User: The target is a bacterial Cupin type-2 domain-containing protein: MGSTETKAFVLAGVIMKPLLSGRQTNGQFCLLENISEGNTKTPIHVHADDDETIYVIEGELTAVVAGEPRQLTAGQSIFLQRGVPHQLMNVSGGSARYILIDTPAIFDKFLEEAGHEFRQGEAIVPPTQEEVDRLQSASRKFGITLLPDWPAEN

The starting nanobody, numbered sequentially like the target, is: EVQLVESGGGVVQPGGSLRLSCAASGSVFSDAAMAWYRQAPGKQRELVALIISNDRTYSADSVKGRFTISRVNAKDTVYLQMNSLRPEDTALYYCYMDQWIGGRGGDYWGQGTLVTVSS

Predicted starting complex, target first:
Amino acid sequence: MGSTETKAFVLAGVIMKPLLSGRQTNGQFCLLENISEGNTKTPIHVHADDDETIYVIEGELTAVVAGEPRQLTAGQSIFLQRGVPHQLMNVSGGSARYILIDTPAIFDKFLEEAGHEFRQGEAIVPPTQEEVDRLQSASRKFGITLLPDWPAEN
Amino acid sequence: EVQLVESGGGVVQPGGSLRLSCAASGSVFSDAAMAWYRQAPGKQRELVALIISNDRTYSADSVKGRFTISRVNAKDTVYLQMNSLRPEDTALYYCYMDQWIGGRGGDYWGQGTLVTVSS
Repeated sequence: MGSTETKAFVLAGVIMKPLLSGRQTNGQFCLLENISEGNTKTPIHVHADDDETIYVIEGELTAVVAGEPRQLTAGQSIFLQRGVPHQLMNVSGGSARYILIDTPAIFDKFLEEAGHEFRQGEAIVPPTQEEVDRLQSASRKFGITLLPDWPAEN
Repeated sequence: EVQLVESGGGVVQPGGSLRLSCAASGSVFSDAAMAWYRQAPGKQRELVALIISNDRTYSADSVKGRFTISRVNAKDTVYLQMNSLRPEDTALYYCYMDQWIGGRGGDYWGQGTLVTVSS
């Protein structure tokens, strides 16, 4: 028997590893472990059909919920309900590791279409235009709306 | 090409009401997300209200309970009902639409309609 390759993805500069898929949970949730190296941010976005829960294991994250920043450190959590715009950022300069729970399980399928498979030793670099286009296409398919950045584009 | 046209701005006293409208024309997706943003003098543009593909809505905390976004007929027109207006609501109000075309997302903005709330 050959070994199987570890399946982690890169999306928006974050390494994301599915730990429990929607298939395993009968569609009830998916669970991921994410690593965000310093100076990263997701697009501002809104989910139509799923909620996200974040639990920080190590490091520092900033969750901007409806324009209001909230700093999260190890052991802290936040619930990002559907219909509310949010953005996750790591502006600490160091690594952050956190758990993402998505209810119901939508994000695991979204990640497979929006991201690319992480290869051991890969440098995390800014996305190409093709990767941005794929993110936008997958977002629309899975009920996610991307919004202009908070204040940076005024 | 997509064009957004806002109307309904004006001068109103504190406590008054206004209804803004935004008509989208051109090649649009019927379920595109649409929003209202505002920019007050000396401030950055901020999201005021949003309506997404399943007609779920969001309103910023500063206007929650006073402003209501809605979409009617064919989903190519959105309204912002603004009640109990305050001087702090004075701003240029922009319609925004997120439309994806050919693998590219697009940010479409109207030219804005001015709302002035003064005693």

All structures and binding outcomes here come from computation, not measurement.

What happens in a trial of the binder replacements p.Ala33Asn and p.Asp98Met?

Reply: Ala33 in CDR1 rests against target Thr145, while Asp98 in CDR3 grazes target Arg140, Thr145 and Leu146. The modelled interaction gets much weaker, so the starting design remains the baseline. No reliable binding arrangement emerges, though larger side chains may crowd Thr145.

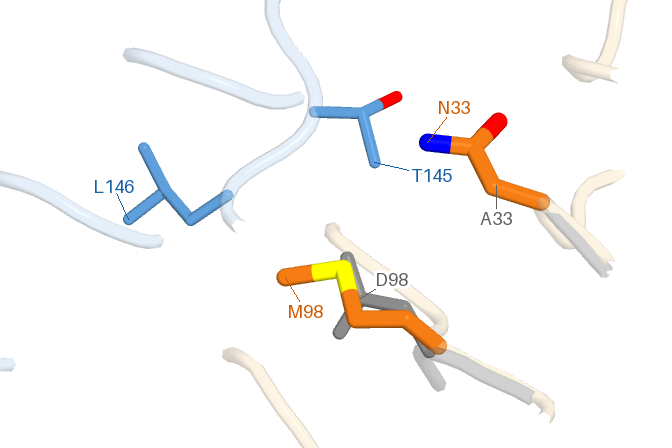
Replacements p.Ala33Asn and p.Asp98Met are overlaid on the baseline pose near Thr145 and Leu146, with old side chains gray, new ones orange and target residues blue. Dashes in these pictures mark polar contacts in a single prediction; the text follows the consensus of the predictions, so the two can differ.

User: What about p.Tyr96His with p.Gly105Glu?

Reply: In CDR3, Tyr96 lies against target Pro148, and the Gly105 backbone hydrogen-bonds to target Gln136. This variant is a far poorer predicted binder and is dropped. Its placement is uncertain, but histidine may cover the nonpolar proline less well, and glutamate may restrict a loop that needs glycine's flexibility.

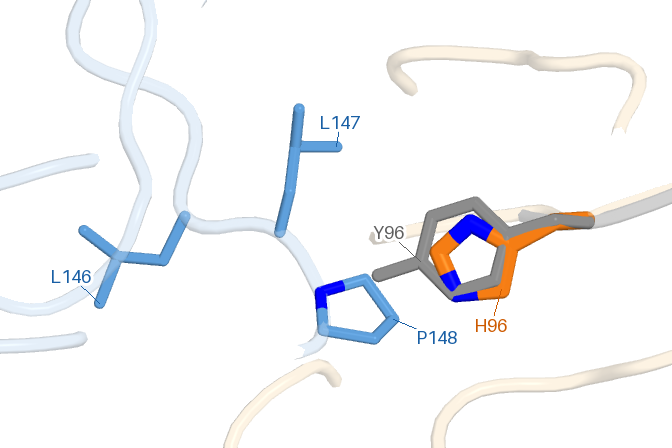
Replacement p.Tyr96His is overlaid on the baseline pose beside target Leu146, Leu147 and Pro148.

User: And p.Ala33Pro with p.Arg104Lys?

Reply: Ala33 contacts target Thr145, and Arg104 in CDR3 brushes target Gln129, Asp133 and Gln136. The modelled interaction gets weaker, and the baseline stands. There are no dependable new contacts to explain this, although proline could distort the CDR1 backbone.

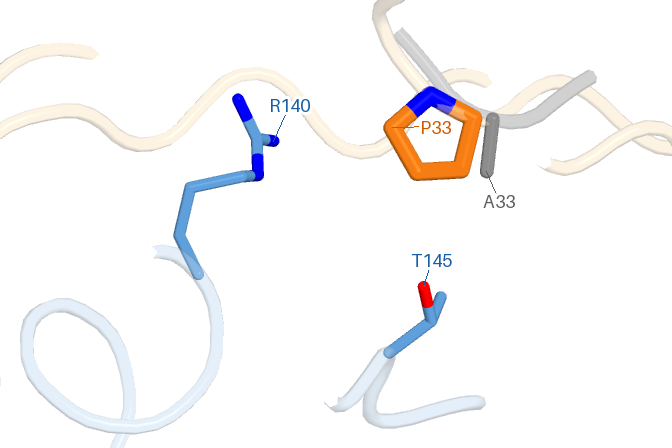
Replacement p.Ala33Pro appears with target Arg140 and Thr145.

User: How do p.Phe29Leu and p.Asn54Glu fare?

Reply: Phe29 in CDR1 leans on target Arg140, and Asn54 in CDR2 hydrogen-bonds to the backbone of target Ala48. The pair makes a much poorer predicted binder and is discarded. The pose is unresolved, but glutamate cannot donate asparagine's hydrogen bond and might be repelled by target Asp49.

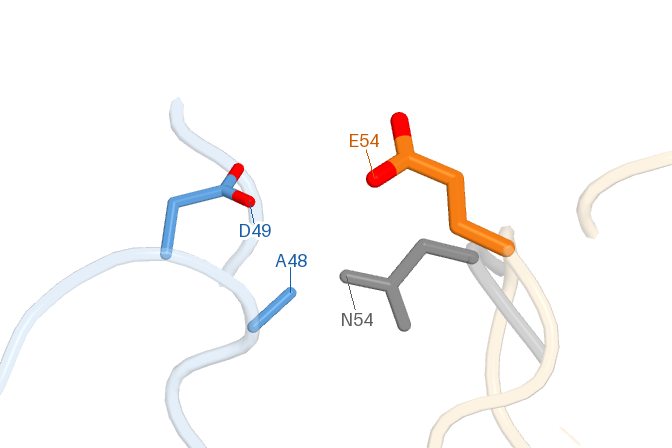
Replacement p.Asn54Glu is overlaid on the baseline pose near target Ala48 and Asp49.

User: What do p.Gly103Tyr and p.Gly105Asn do?

Reply: In CDR3, Gly103 skims target Asp133 and Gln136, while Gly105 makes its backbone hydrogen bond to Gln136. The modelled interaction becomes far weaker, so neither is kept. The variant cannot be placed reliably; perhaps losing two glycines prevents a turn the loop needs.

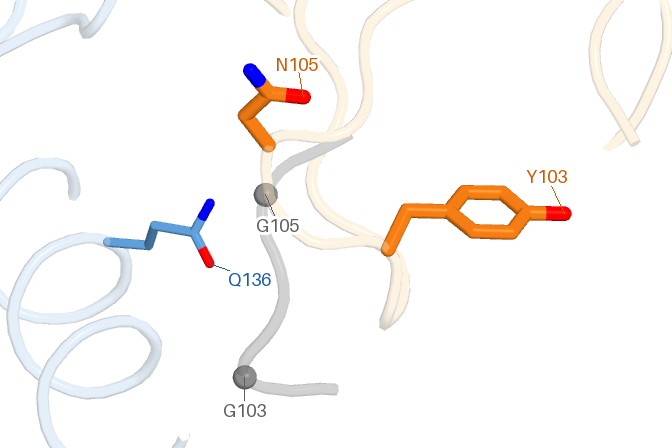
Replacements p.Gly103Tyr and p.Gly105Asn appear with target Gln136.

User: What if p.Asp98Tyr accompanies p.Gly105Glu?

Reply: Asp98 lightly touches target Arg140, Thr145 and Leu146, and Gly105 bonds to target Gln136. The result is a much poorer predicted binder, with no trustworthy pose, and the baseline holds. Each trial replacing Gly105 fares badly, suggesting that glycine matters here, though none changes it alone.

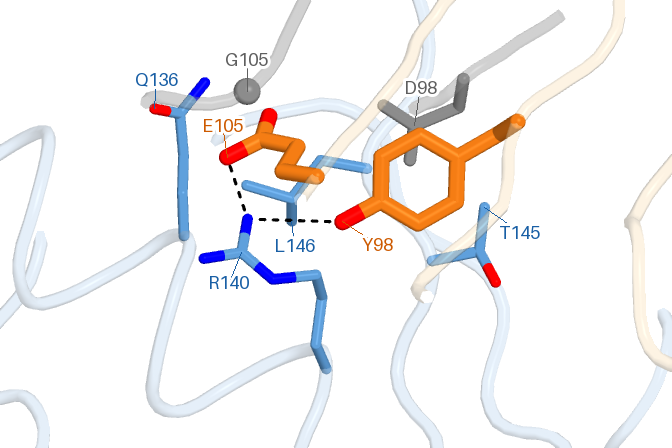
Replacements p.Asp98Tyr and p.Gly105Glu appear with target Gln136, Arg140, Thr145 and Leu146.

User: And p.Ala33Asn with p.Arg104Lys?

Reply: Ala33 sits against target Thr145, while Arg104 has only glancing contacts around target Asp133. The modelled interaction gets far weaker, and both are dropped. No clear pose emerges, but the earlier trial with Lys104 and Pro33 loses less, so asparagine appears less tolerable than proline at binder position 33.

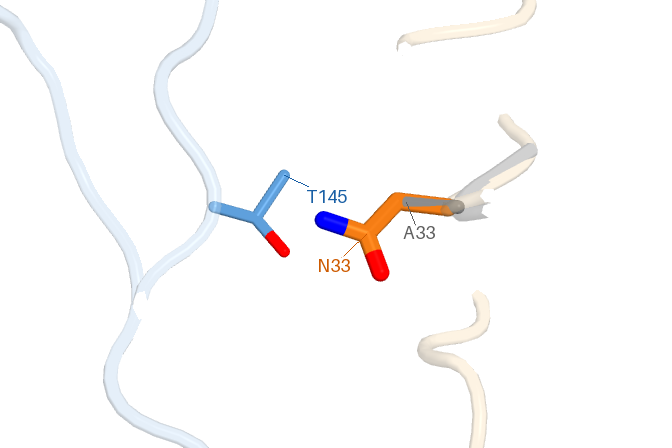
Replacement p.Ala33Asn is overlaid on the baseline pose beside target Thr145.

User: What comes of p.Asp98Glu with p.Ile101Pro?

Reply: Asp98 grazes target Arg140, Thr145 and Leu146, and Ile101, also in CDR3, has no consistent partner. This is a better predicted binder and becomes the baseline. Glu98 brushes Arg140 and Thr145, Pro101 brushes target Gln136 and Ser137, and binder Trp100 loses its packing against Ser137. These light contacts do not explain the gain, although glutamate's reach or proline's stiffening of the loop could help.

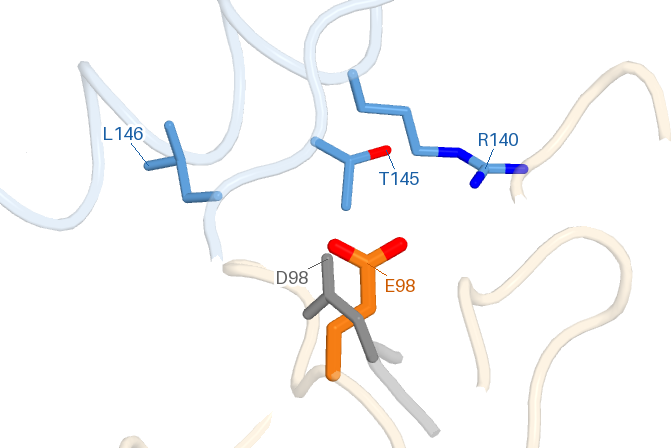
Replacement p.Asp98Glu appears with target Arg140, Thr145 and Leu146.

User: How about p.Tyr58Pro with p.Pro101Ile?

Reply: Tyr58 in CDR2 covers target Ala66, Val84 and Pro85, while Pro101 just reaches target Gln136 and Ser137. The modelled interaction gets much weaker, leaving the baseline in place. The new contacts are uncertain, but proline probably cannot cover that nonpolar patch as an aromatic ring does. Reverting position 101 may also cost something.

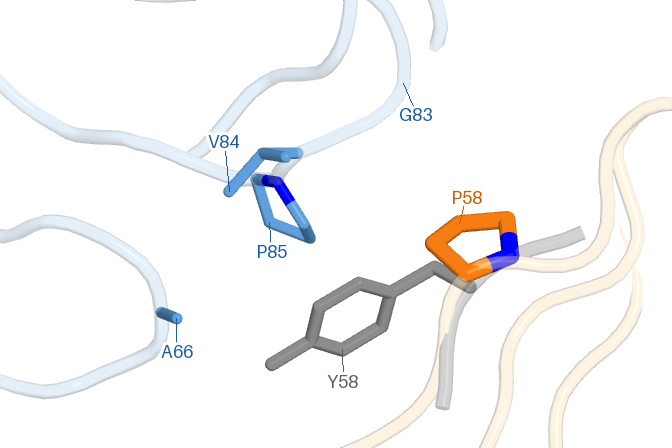
Replacement p.Tyr58Pro is overlaid on the baseline pose near target Ala66, Val84 and Pro85.

User: What about p.Ile52Leu and p.Tyr96Phe?

Reply: Ile52 in CDR2 now rests on target Ala48, and Tyr96 on target Pro148. The modelled interaction gets stronger, and both replacements enter the baseline. Leu52 contacts target Val46 as well as Ala48, Phe96 keeps Pro148, and binder Glu98 gains packing and a hydrogen bond with target Thr145. A closer nonpolar fit is plausible, but neither replacement can take sole credit.

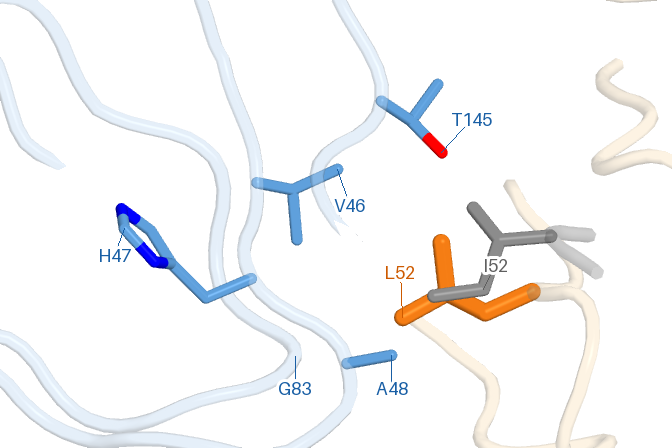
Replacement p.Ile52Leu appears with target Val46, His47, Ala48 and Thr145.

User: And p.Phe29Glu with p.Ser53Arg?

Reply: In this baseline, neither Phe29 in CDR1 nor Ser53 in CDR2 touches the target consistently. The pair yields a better predicted binder, which becomes the baseline. Arg53 forms a salt bridge with target Asp49, hydrogen-bonds to the backbone of target Arg140 and lies against target Gly143, while Glu29 only grazes Arg140. Arginine's length and positive charge seem to suit this site, though its effect is not isolated.

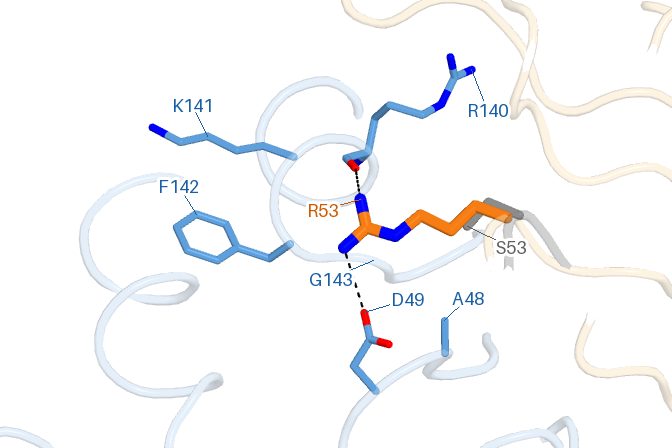
Replacement p.Ser53Arg appears with target Asp49, Arg140 and Gly143.

User: What follows from p.Glu29Tyr and p.Glu98His?

Reply: Glu29 skims target Arg140. Glu98 now packs against target Arg140 and Thr145, with a salt bridge to the first and a hydrogen bond to the second. The modelled interaction becomes far weaker, so both glutamates stay. No dependable pose results, but a mostly neutral histidine would be expected to forfeit the salt bridge.

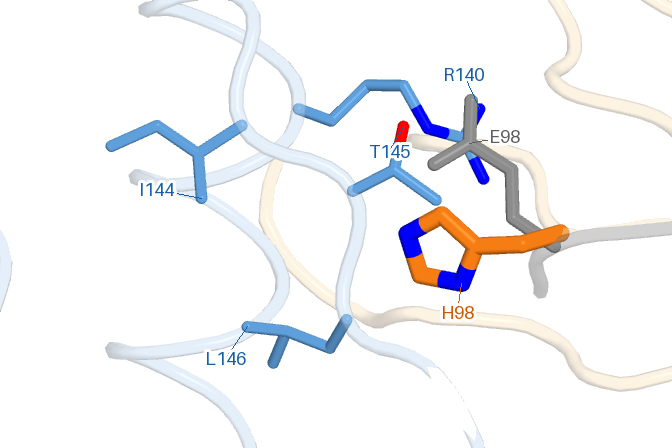
Replacement p.Glu98His is overlaid on the baseline pose near target Arg140 and Thr145.

User: How do p.Ala32Arg and p.Leu52Ile fare?

Reply: Ala32 in CDR1 has no stable contact, and Leu52 meets target Val46 and Ala48. The modelled interaction is essentially unchanged, and the baseline is retained. Arg32 brushes target Arg140, while Ile52 keeps only Ala48. Elsewhere in the binder, Leu50 gains target Leu147, but Asn54 loses its bond to Ala48 and Glu98 its salt bridge. Gains and losses may offset each other.

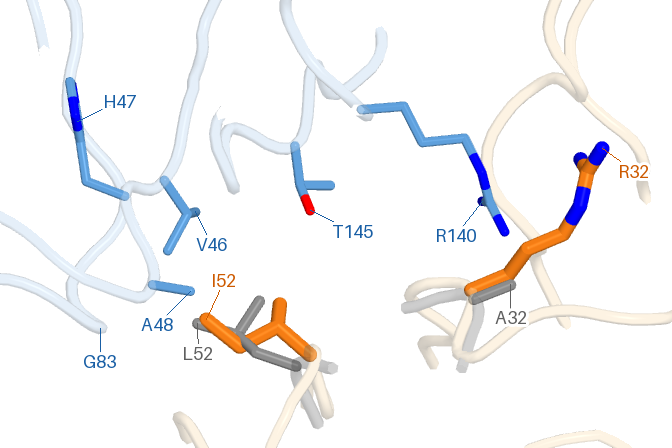
Replacements p.Ala32Arg and p.Leu52Ile appear with target Val46, Ala48 and Arg140.

User: What about p.Arg53Thr with p.Asn54Asp?

Reply: Arg53 engages target Asp49, Arg140 and Gly143, and Asn54 hydrogen-bonds to Asp49 and the backbone of target Ala48. This much poorer predicted binder is discarded. Thr53 has no lasting contact, Asp54 only grazes Ala48, and the nanobody shifts. Binder Arg56 gains a salt bridge to Asp49, but binder Ala33 loses target Thr145, and binder Leu52 trades Ala48 for Thr145. Removing a positive charge and adding a negative one beside Asp49 probably hurts.

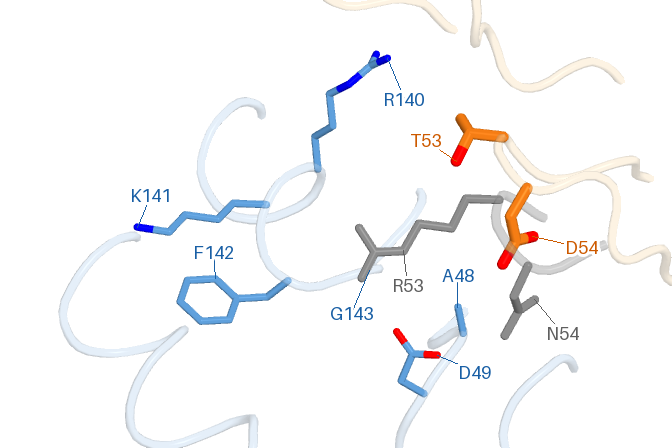
Replacements p.Arg53Thr and p.Asn54Asp appear with target Ala48, Asp49, Arg140 and Gly143.

User: And p.Phe96Tyr with p.Gln99Ile?

Reply: In CDR3, Phe96 now lies against target Leu147 and Pro148, while Gln99 brushes target Gln136 and Arg140. The modelled interaction gets weaker, so the baseline stands. Tyr96 keeps only Pro148, and Ile99 grazes Arg140. Binder Leu50 gains Leu147, but binder Asn54 and Glu98 lose hydrogen bonds to target Asp49 and Thr145 respectively, and binder Pro101 loses its packing against Arg140. The added hydroxyl may suit this nonpolar patch less well, although Ile99 could also be responsible.

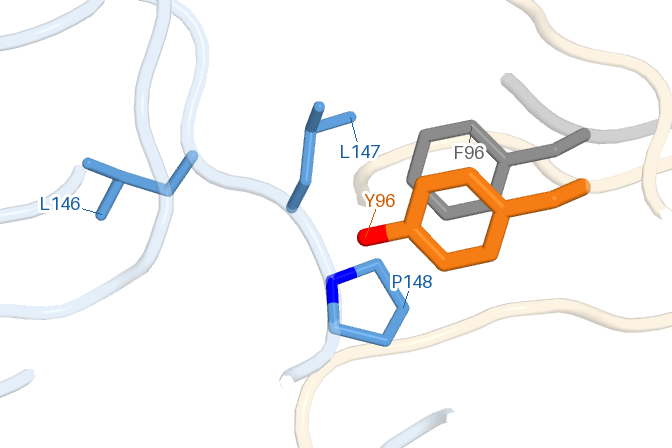
Replacement p.Phe96Tyr appears with target Leu146, Leu147 and Pro148.

User: Which design is best overall, and what does this target want?

Reply: The best is the current baseline: EVQLVESGGGVVQPGGSLRLSCAASGSVESDAAMAWYRQAPGKQRELVALILRNDRTYSADSVKGRFTISRVNAKDTVYLQMNSLRPEDTALYYCFMEQWPGGRGGDYWGQGTLVTVSS

It carries p.Phe29Glu, p.Ile52Leu, p.Ser53Arg, p.Tyr96Phe, p.Asp98Glu and p.Ile101Pro. It is a far better predicted binder than the start, with moderate confidence in its modelled interface.

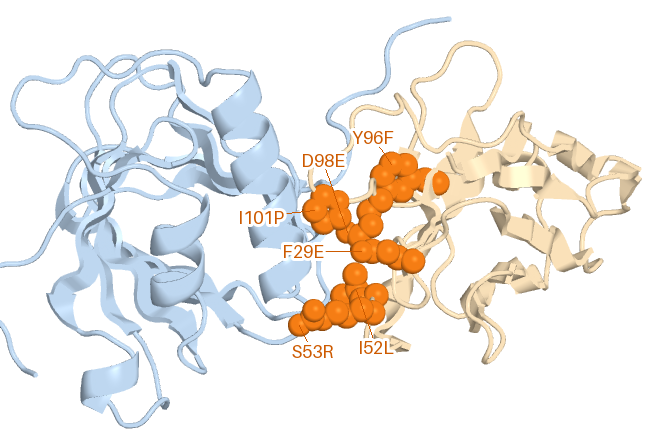
The final complex shows the target in pale blue and the binder in pale orange, with side chains that differ from the start as orange spheres.

The predictions favor covering the target's nonpolar patches: binder Leu50 and Leu52 at Val46, aromatic Tyr58 at Ala66, Val84 and Pro85, and Phe96 at Leu147 and Pro148, with framework Tyr37 and Trp109 also meeting Pro148. Isoleucine seems tolerable at position 52.

They also favor complementary polar groups: a long, positive Arg53 and a neutral, hydrogen-bonding Asn54 facing target Asp49, and a negative Glu98 facing target Arg140 and Thr145. Binder Ala33 stays small, Pro101 rests against target Ser137 and Arg140, and Gly105 stays glycine.

They disfavor acidic side chains at binder position 54, asparagine or proline at 33, proline at 58, bulky uncharged residues at 98 and loss of Gly105. Because the replacements come in pairs, each single-position preference remains an inference.